Side-chain replacements in a minibinder against a MarR-type helix-turn-helix protein

The starting design was a 63-residue minibinder with two helices lying against the target, an HTH marR-type domain-containing protein from Dehalococcoidia. No binding measurements entered this work; every structure and effect is a prediction.

Target sequence: MNKTELIQKAVSFQKEINRLIMGYRTEKWLALNITITQLKSLIYIYNKGKASFKDLAGALNVSPPVVTGIVDRLTSQDIIKRIGSTDDRRIQWLTITEKGKKLLNDIRQDSSEEMVKMLEVLSEEDIAALVQGFSALMKNAENSIKGGERLAIATNNRHS

Starting design: QLSPRALASIAFDLYMDAREDIEENKPGYSEEQKEKILKYADVLFDFGFKEAEKAVKEEKKKQ

Here is the predicted structure of the unmutated complex.
Amino acid sequence: MNKTELIQKAVSFQKEINRLIMGYRTEKWLALNITITQLKSLIYIYNKGKASFKDLAGALNVSPPVVTGIVDRLTSQDIIKRIGSTDDRRIQWLTITEKGKKLLNDIRQDSSEEMVKMLEVLSEEDIAALVQGFSALMKNAENSIKGGERLAIATNNRHS
Amino acid sequence: QLSPRALASIAFDLYMDAREDIEENKPGYSEEQKEKILKYADVLFDFGFKEAEKAVKEEKKKQ
Repeated sequence: MNKTELIQKAVSFQKEINRLIMGYRTEKWLALNITITQLKSLIYIYNKGKASFKDLAGALNVSPPVVTGIVDRLTSQDIIKRIGSTDDRRIQWLTITEKGKKLLNDIRQDSSEEMVKMLEVLSEEDIAALVQGFSALMKNAENSIKGGERLAIATNNRHS
Repeated sequence: QLSPRALASIAFDLYMDAREDIEENKPGYSEEQKEKILKYADVLFDFGFKEAEKAVKEEKKKQ
């Protein structure tokens, strides 16, 4: 077992651990028993902040009757709500509720939480070994960055 | 090779990112590029979701 083989195993294990964490997230949303189109609608409304039925129909490339069904379903689950102006009832706006935000946040966050759950079942000895290895890696990562390599600064967030 | 669940999770993140990029108007991509990225993220999300559902059904049959 040489250094090259150890490095390849470490990279392989890191990838496998990431896959397990991603699997937990997917299990959460599959357990919600919502359709992918409903989930896409929620994501669209969340990012838009405020959306019309027309906006949603266009974004999802679906017919108005399909949009109405999606909106009725998500509204009945209190994941989105309709807001309208008393001055113009022809325009109804859709916005995400606090329950809907929590739903998306639970799906999207928190790979740290899933990682903690995986670590909690390990022995104290194994956790100490992981900490020793990560500490050595972090100590040397700054030298790699200063050496001109583009080492991505560790972040759990694709948008930060 | 990615498992179906891992693929679905990556596809979800890519779809989220693509939608966010369109609304945040971040520099680096043209509007045409952003729409093209969203189109591919959308197809991948549909595929990943279906594969994850299929995998869950197959696992339950073996129980």

The binder's first helix ran from target Met22 and Thr26, past Trp29 and Ile43, to Asn47 and Lys48. Its second helix laid Phe45 and Phe49 against target Trp29 and Ile36, while binder Asp42 and Asp46 formed salt bridges with target Lys40. Each variant was made from, and compared with, the best design so far, called the working design. All replacements were in the binder.

The first variant combined S9Q and F12L. Ser9 had hydrogen-bonded to target Met22 and Thr26, and Phe12 had touched target Trp29, Leu39, Ile43, Ile107 and Arg108. The pair was predicted to stabilize the complex greatly and was carried forward. Gln9 lay against target Met22 and Arg25 and hydrogen-bonded to Trp29 and the Ile107 backbone, while Leu12 touched Trp29 and Ile107. Binder Met16 gained target Leu104, although binder Asp13 lost a salt bridge with target Arg25. Glutamine's longer reach may have suited the site, but neither replacement was tested alone.

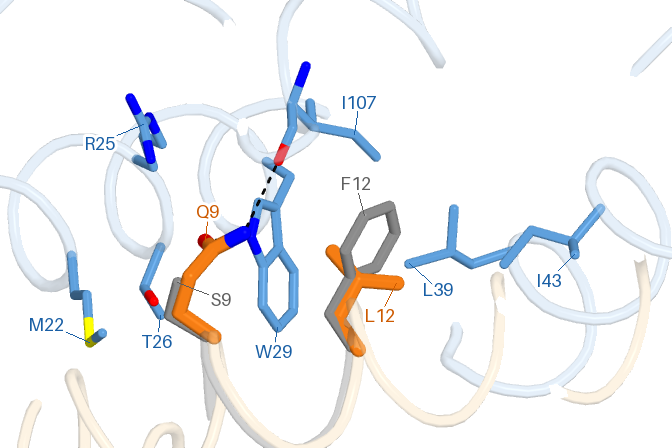
F12L and S9Q near target Met22, Arg25, Trp29 and Ile107, with old side chains gray, new ones orange and target residues blue. These views use one predicted model apiece and draw its polar contacts as dashes; a bond that most other predictions lack is treated as absent in the text.

R19Y was paired with F45L. Binder Arg19 had rested on target Ile43 and Tyr44 and hydrogen-bonded to the Ala59 backbone; Phe45 had touched target Ile36, Leu39 and Lys40. This variant was expected to bind far less avidly than the working design. It could not be placed reliably on the target. Tyrosine may not reproduce arginine's flexible reach, and leucine offers less surface than phenylalanine.

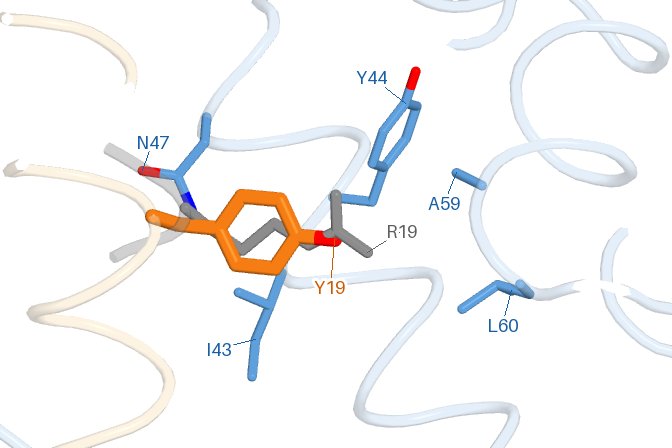
R19Y near target Ile43, Tyr44 and Ala59.

R19Y was next combined with R5L. Binder Arg5 had lain along target Gly23 and Thr26 and formed a salt bridge with Glu27. Predicted target binding was greatly diminished in this mutant, and its placement was uncertain. Leucine cannot form that salt bridge, although R19Y, shared with the previous variant, could explain both results.

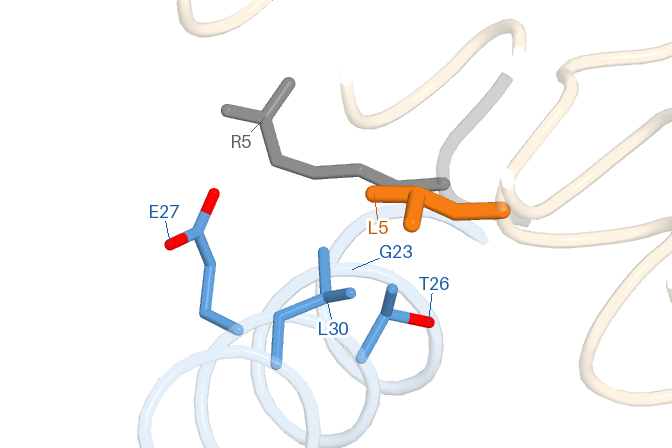
R5L near target Gly23, Thr26 and Glu27, with the variant laid onto the earlier design's pose.

Y15R and E23Q were made together. Tyr15 had touched target Lys40 and Ile43, and Glu23 had touched target Asn47 and formed a salt bridge with Lys48. With both included, the binder was predicted to underperform the working design by a wide margin. It sat differently, and neither new residue kept a consistent contact. Adding positive charge and removing negative charge near these lysines was probably unfavorable.

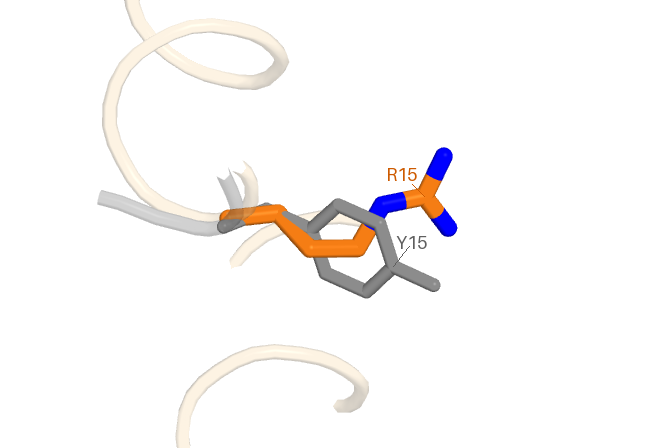
Y15R, with the old binder laid onto the new pose and no target residue close enough to be drawn.

D13E and V56P altered two marginal contacts, Asp13 with target Ile107, Arg108 and Gln109, and Val56 with target Glu27 and Leu30. With these introduced, the computed affinity fell steeply. No dependable binding mode emerged. Proline may have disrupted the second helix, though the longer glutamate could also have contributed.

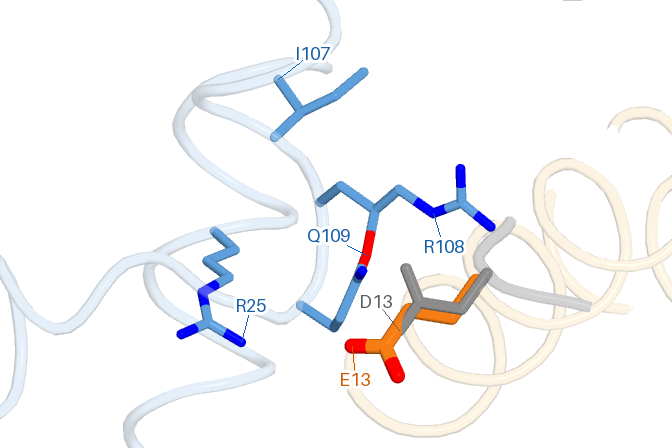
D13E near target Arg25, Ile107, Arg108 and Gln109, with the variant laid onto the earlier design's pose.

A6E replaced an alanine that touched target Met22. For this variant, the predicted strength of binding grew, and it became the working design. Glu6 kept the Met22 contact and formed a salt bridge with target Arg19, while binder Asp13 gained a hydrogen bond to the target Gln109 backbone. The gain probably came from supplying a charge partner without giving up the nonpolar contact.

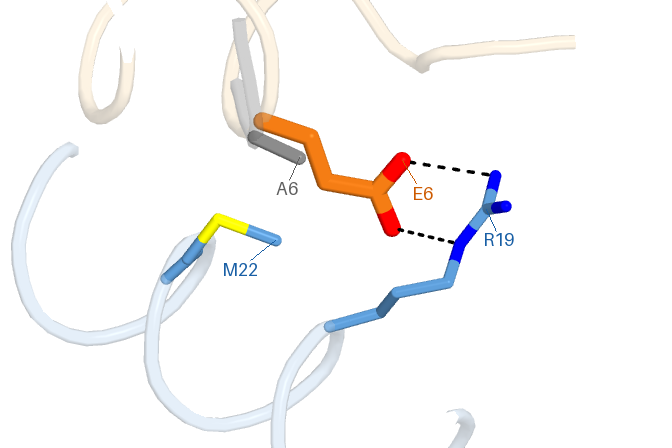
A6E beside target Arg19 and Met22.

D13V replaced the aspartate now bonded to target Gln109. It was predicted to destabilize the complex severely, leaving no trustworthy pose. Valine cannot make that side-chain hydrogen bond and is poorly suited to helices; either could have mattered.

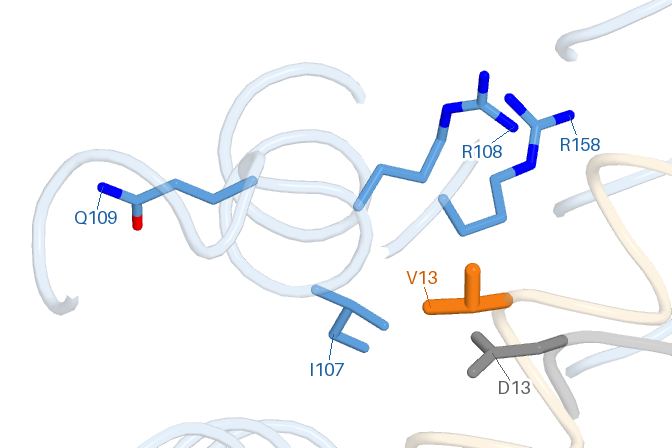
D13V near target Ile107, Arg108 and Gln109.

A8Y was combined with E53Q. Ala8 had sat against target Trp29, and Glu53 had only grazed target Leu30. The variant was expected to bind much less avidly than the working design. Its position on the target was unresolved. Tyrosine was probably too large for the space beside Trp29, although E53Q was not tested separately.

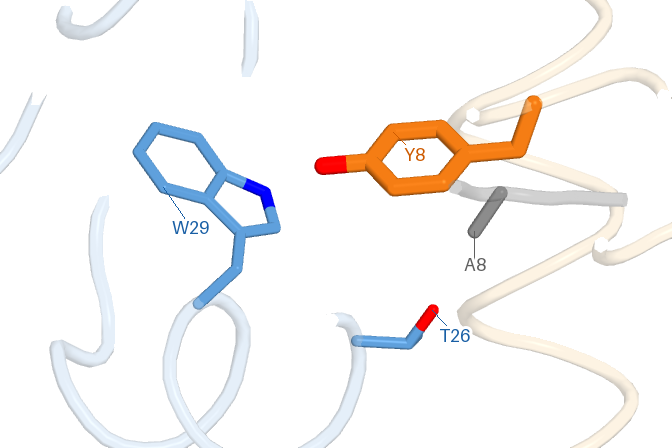
A8Y near target Thr26 and Trp29.

E24Q and V56L changed Glu24, which had no consistent target contact, and Val56, which brushed target Leu30. Modelled target binding was enhanced, and both replacements were carried forward. Gln24 hydrogen-bonded to target Asn47, whereas Leu56 made no lasting contact. Binder Arg19 gained target Asn47, and binder Glu23 traded target Lys48 for Tyr44. The new amide pairing is a plausible cause, but an indirect effect of Leu56 cannot be excluded.

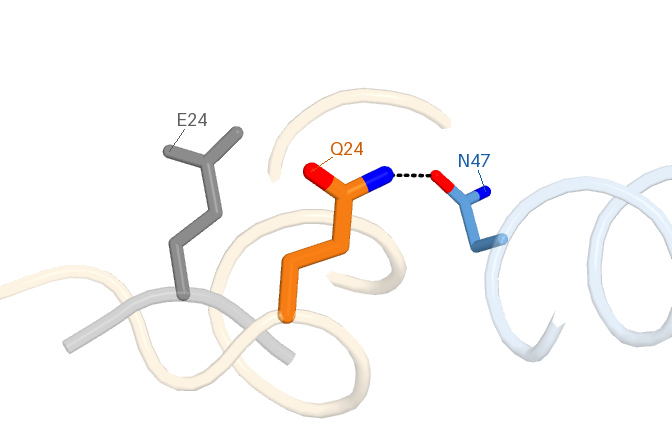
E24Q beside target Asn47.

Q1V and A8V followed. Gln1 had made a backbone hydrogen bond to target Arg19, and Ala8 had contacted target Trp29. With both present, the binder was predicted to underperform the working design. Val1 hardly reached target Arg19. Val8 still touched Trp29, but binder Phe45 lost its contact with that ring, and binder Ile10 lost target Met22. As with tyrosine, extra bulk at position 8 may have disturbed the fit.

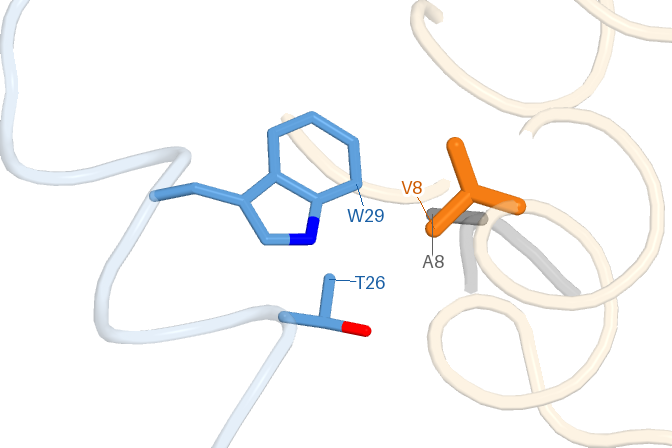
A8V near target Thr26 and Trp29.

Q9Y was paired with A52V. Gln9 had hydrogen-bonded to target Thr26, Trp29 and the Ile107 backbone, while Ala52 lay at the fringe of target Thr26 and Leu30. With these introduced, the predicted affinity fell sharply. The complex could not be modelled with confidence. A rigid ring probably could not replace glutamine's hydrogen-bond network, though Val52 may also have crowded the site.

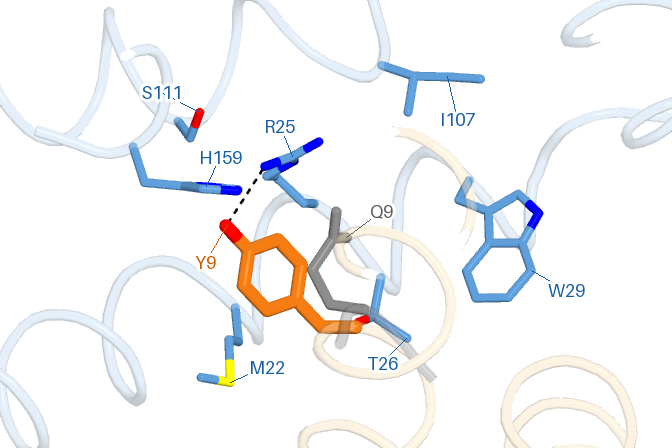
Q9Y near target Met22, Thr26, Trp29 and Ile107.

D13N and F45L replaced the aspartate bonded to target Gln109 and the phenylalanine then spanning target Trp29, Ile36, Leu39 and Lys40. For this variant, the computed strength of binding shrank. Asn13 made no persistent contact, and Leu45 retained only Ile36 and Lys40. Hydrogen bonds from binder Arg19 to target Ala59 and from binder Gln24 to target Asn47 also disappeared. Either the lost charge or the smaller nonpolar surface could have been responsible.

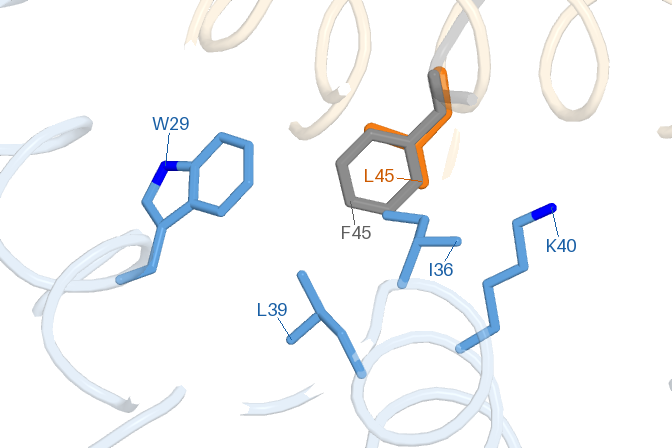
F45L near target Trp29, Ile36, Leu39 and Lys40.

F49Y added a hydroxyl to a ring that touched target Trp29, Leu30 and Ile36. It was predicted to leave the stability of the complex essentially unchanged and was not carried forward. Tyr49 kept those contacts and hydrogen-bonded to the target Ile34 backbone, while binder Phe45 lost target Leu39. The retained ring apparently mattered more than the added bond.

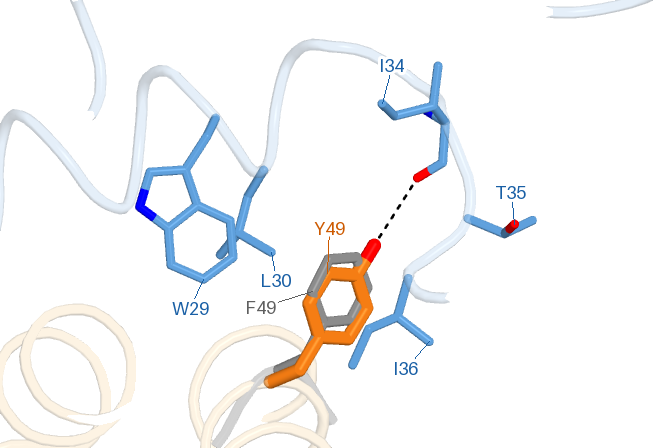
F49Y near target Trp29, Leu30, Ile34 and Ile36.

F49K put lysine in place of the same ring. This binder was expected to bind far less avidly than the working design, and no reliable pose was found. A flexible, charged side chain was probably a poor match for the nonpolar patch of target Trp29, Leu30 and Ile36.

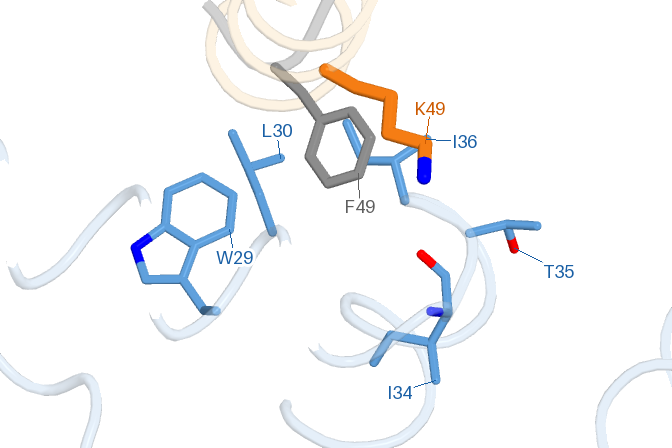
F49K near target Trp29, Leu30 and Ile36, with the variant laid onto the earlier design's pose.

R19N and E23D shortened two binder side chains. Arg19 had contacted target Ile43, Tyr44, Asn47 and the Ala59 backbone, and Glu23 had touched target Tyr44 and Asn47. Predicted target binding was strongly diminished in this mutant. Asn19 only skimmed Ile43 and Asn47, and binder Gln24 lost its bond to Asn47. Asp23 formed a salt bridge with target Lys48, which apparently could not make up for the lost reach.

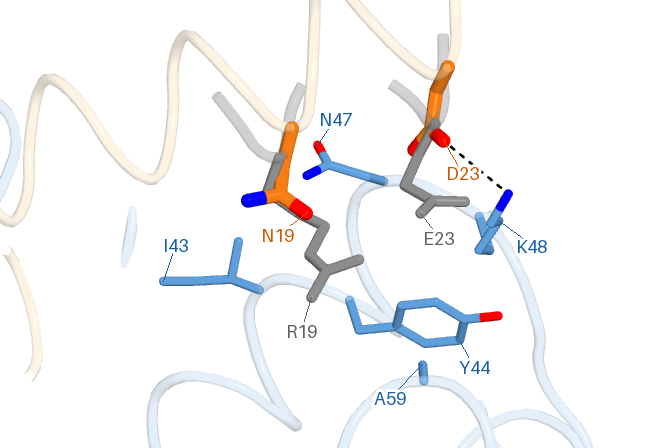
R19N and E23D near target Ile43, Tyr44, Asn47, Lys48 and Ala59.

E23Q was combined with F49L. Glu23 had lain against target Tyr44 and Asn47, and Phe49 against target Trp29, Leu30 and Ile36. With both included, the binder was predicted to fall far short of the working design. Its placement was uncertain. Leucine may have covered the patch less well than an aromatic ring, but E23Q had also appeared in an earlier, much poorer variant.

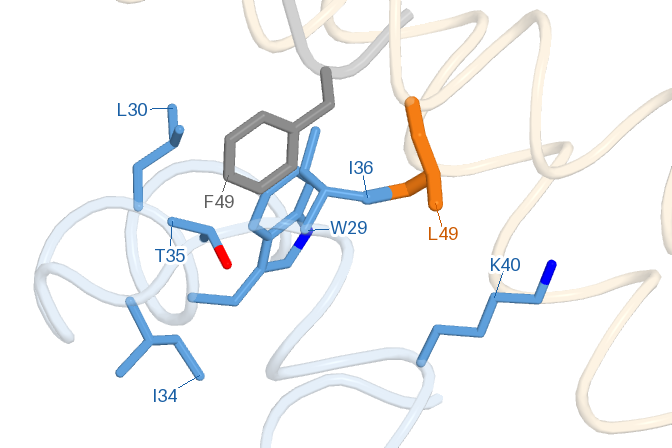
F49L near target Trp29, Leu30 and Ile36.

The best design overall carried A6E, S9Q, F12L, E24Q and V56L. It was predicted to bind far better than the start, and its interface was modelled with confidence.

Final design: QLSPRELAQIALDLYMDAREDIEQNKPGYSEEQKEKILKYADVLFDFGFKEAEKALKEEKKKQ

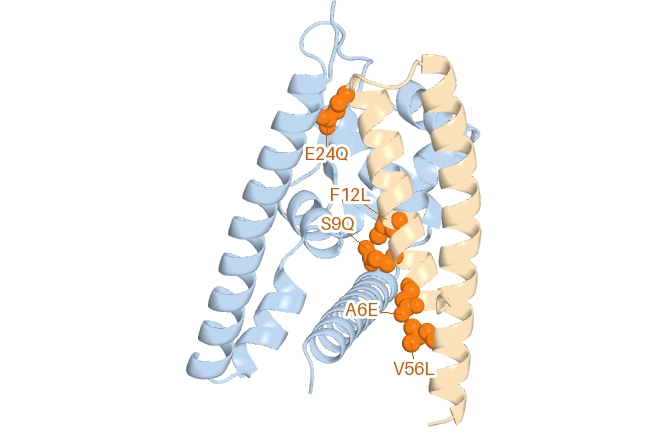
The whole final complex, with the target pale blue, the binder pale orange and side chains that differ from the start as orange spheres.

The predictions favored a binder that surrounded target Trp29, with a small alanine at position 8, a hydrogen-bonding glutamine at 9, leucine at 12, phenylalanine at 45 and an aromatic ring at 49. Tyr15, Met16 and a long arginine at 19 covered target Ile43. Around this core, the favored design paired binder Arg5 with target Glu27, Glu6 with target Arg19, Asp13 with target Gln109, Glu23 and Gln24 with target Asn47, and Asp42 and Asp46 with target Lys40.

The clearest predicted liabilities, each tested alone, were valine at 13 and lysine at 49. Evidence from paired replacements also argued against bulk at 8, tyrosine at 9, leucine at 45 or 49, proline in the second helix, and giving up Arg5, Tyr15, Arg19 or Glu23.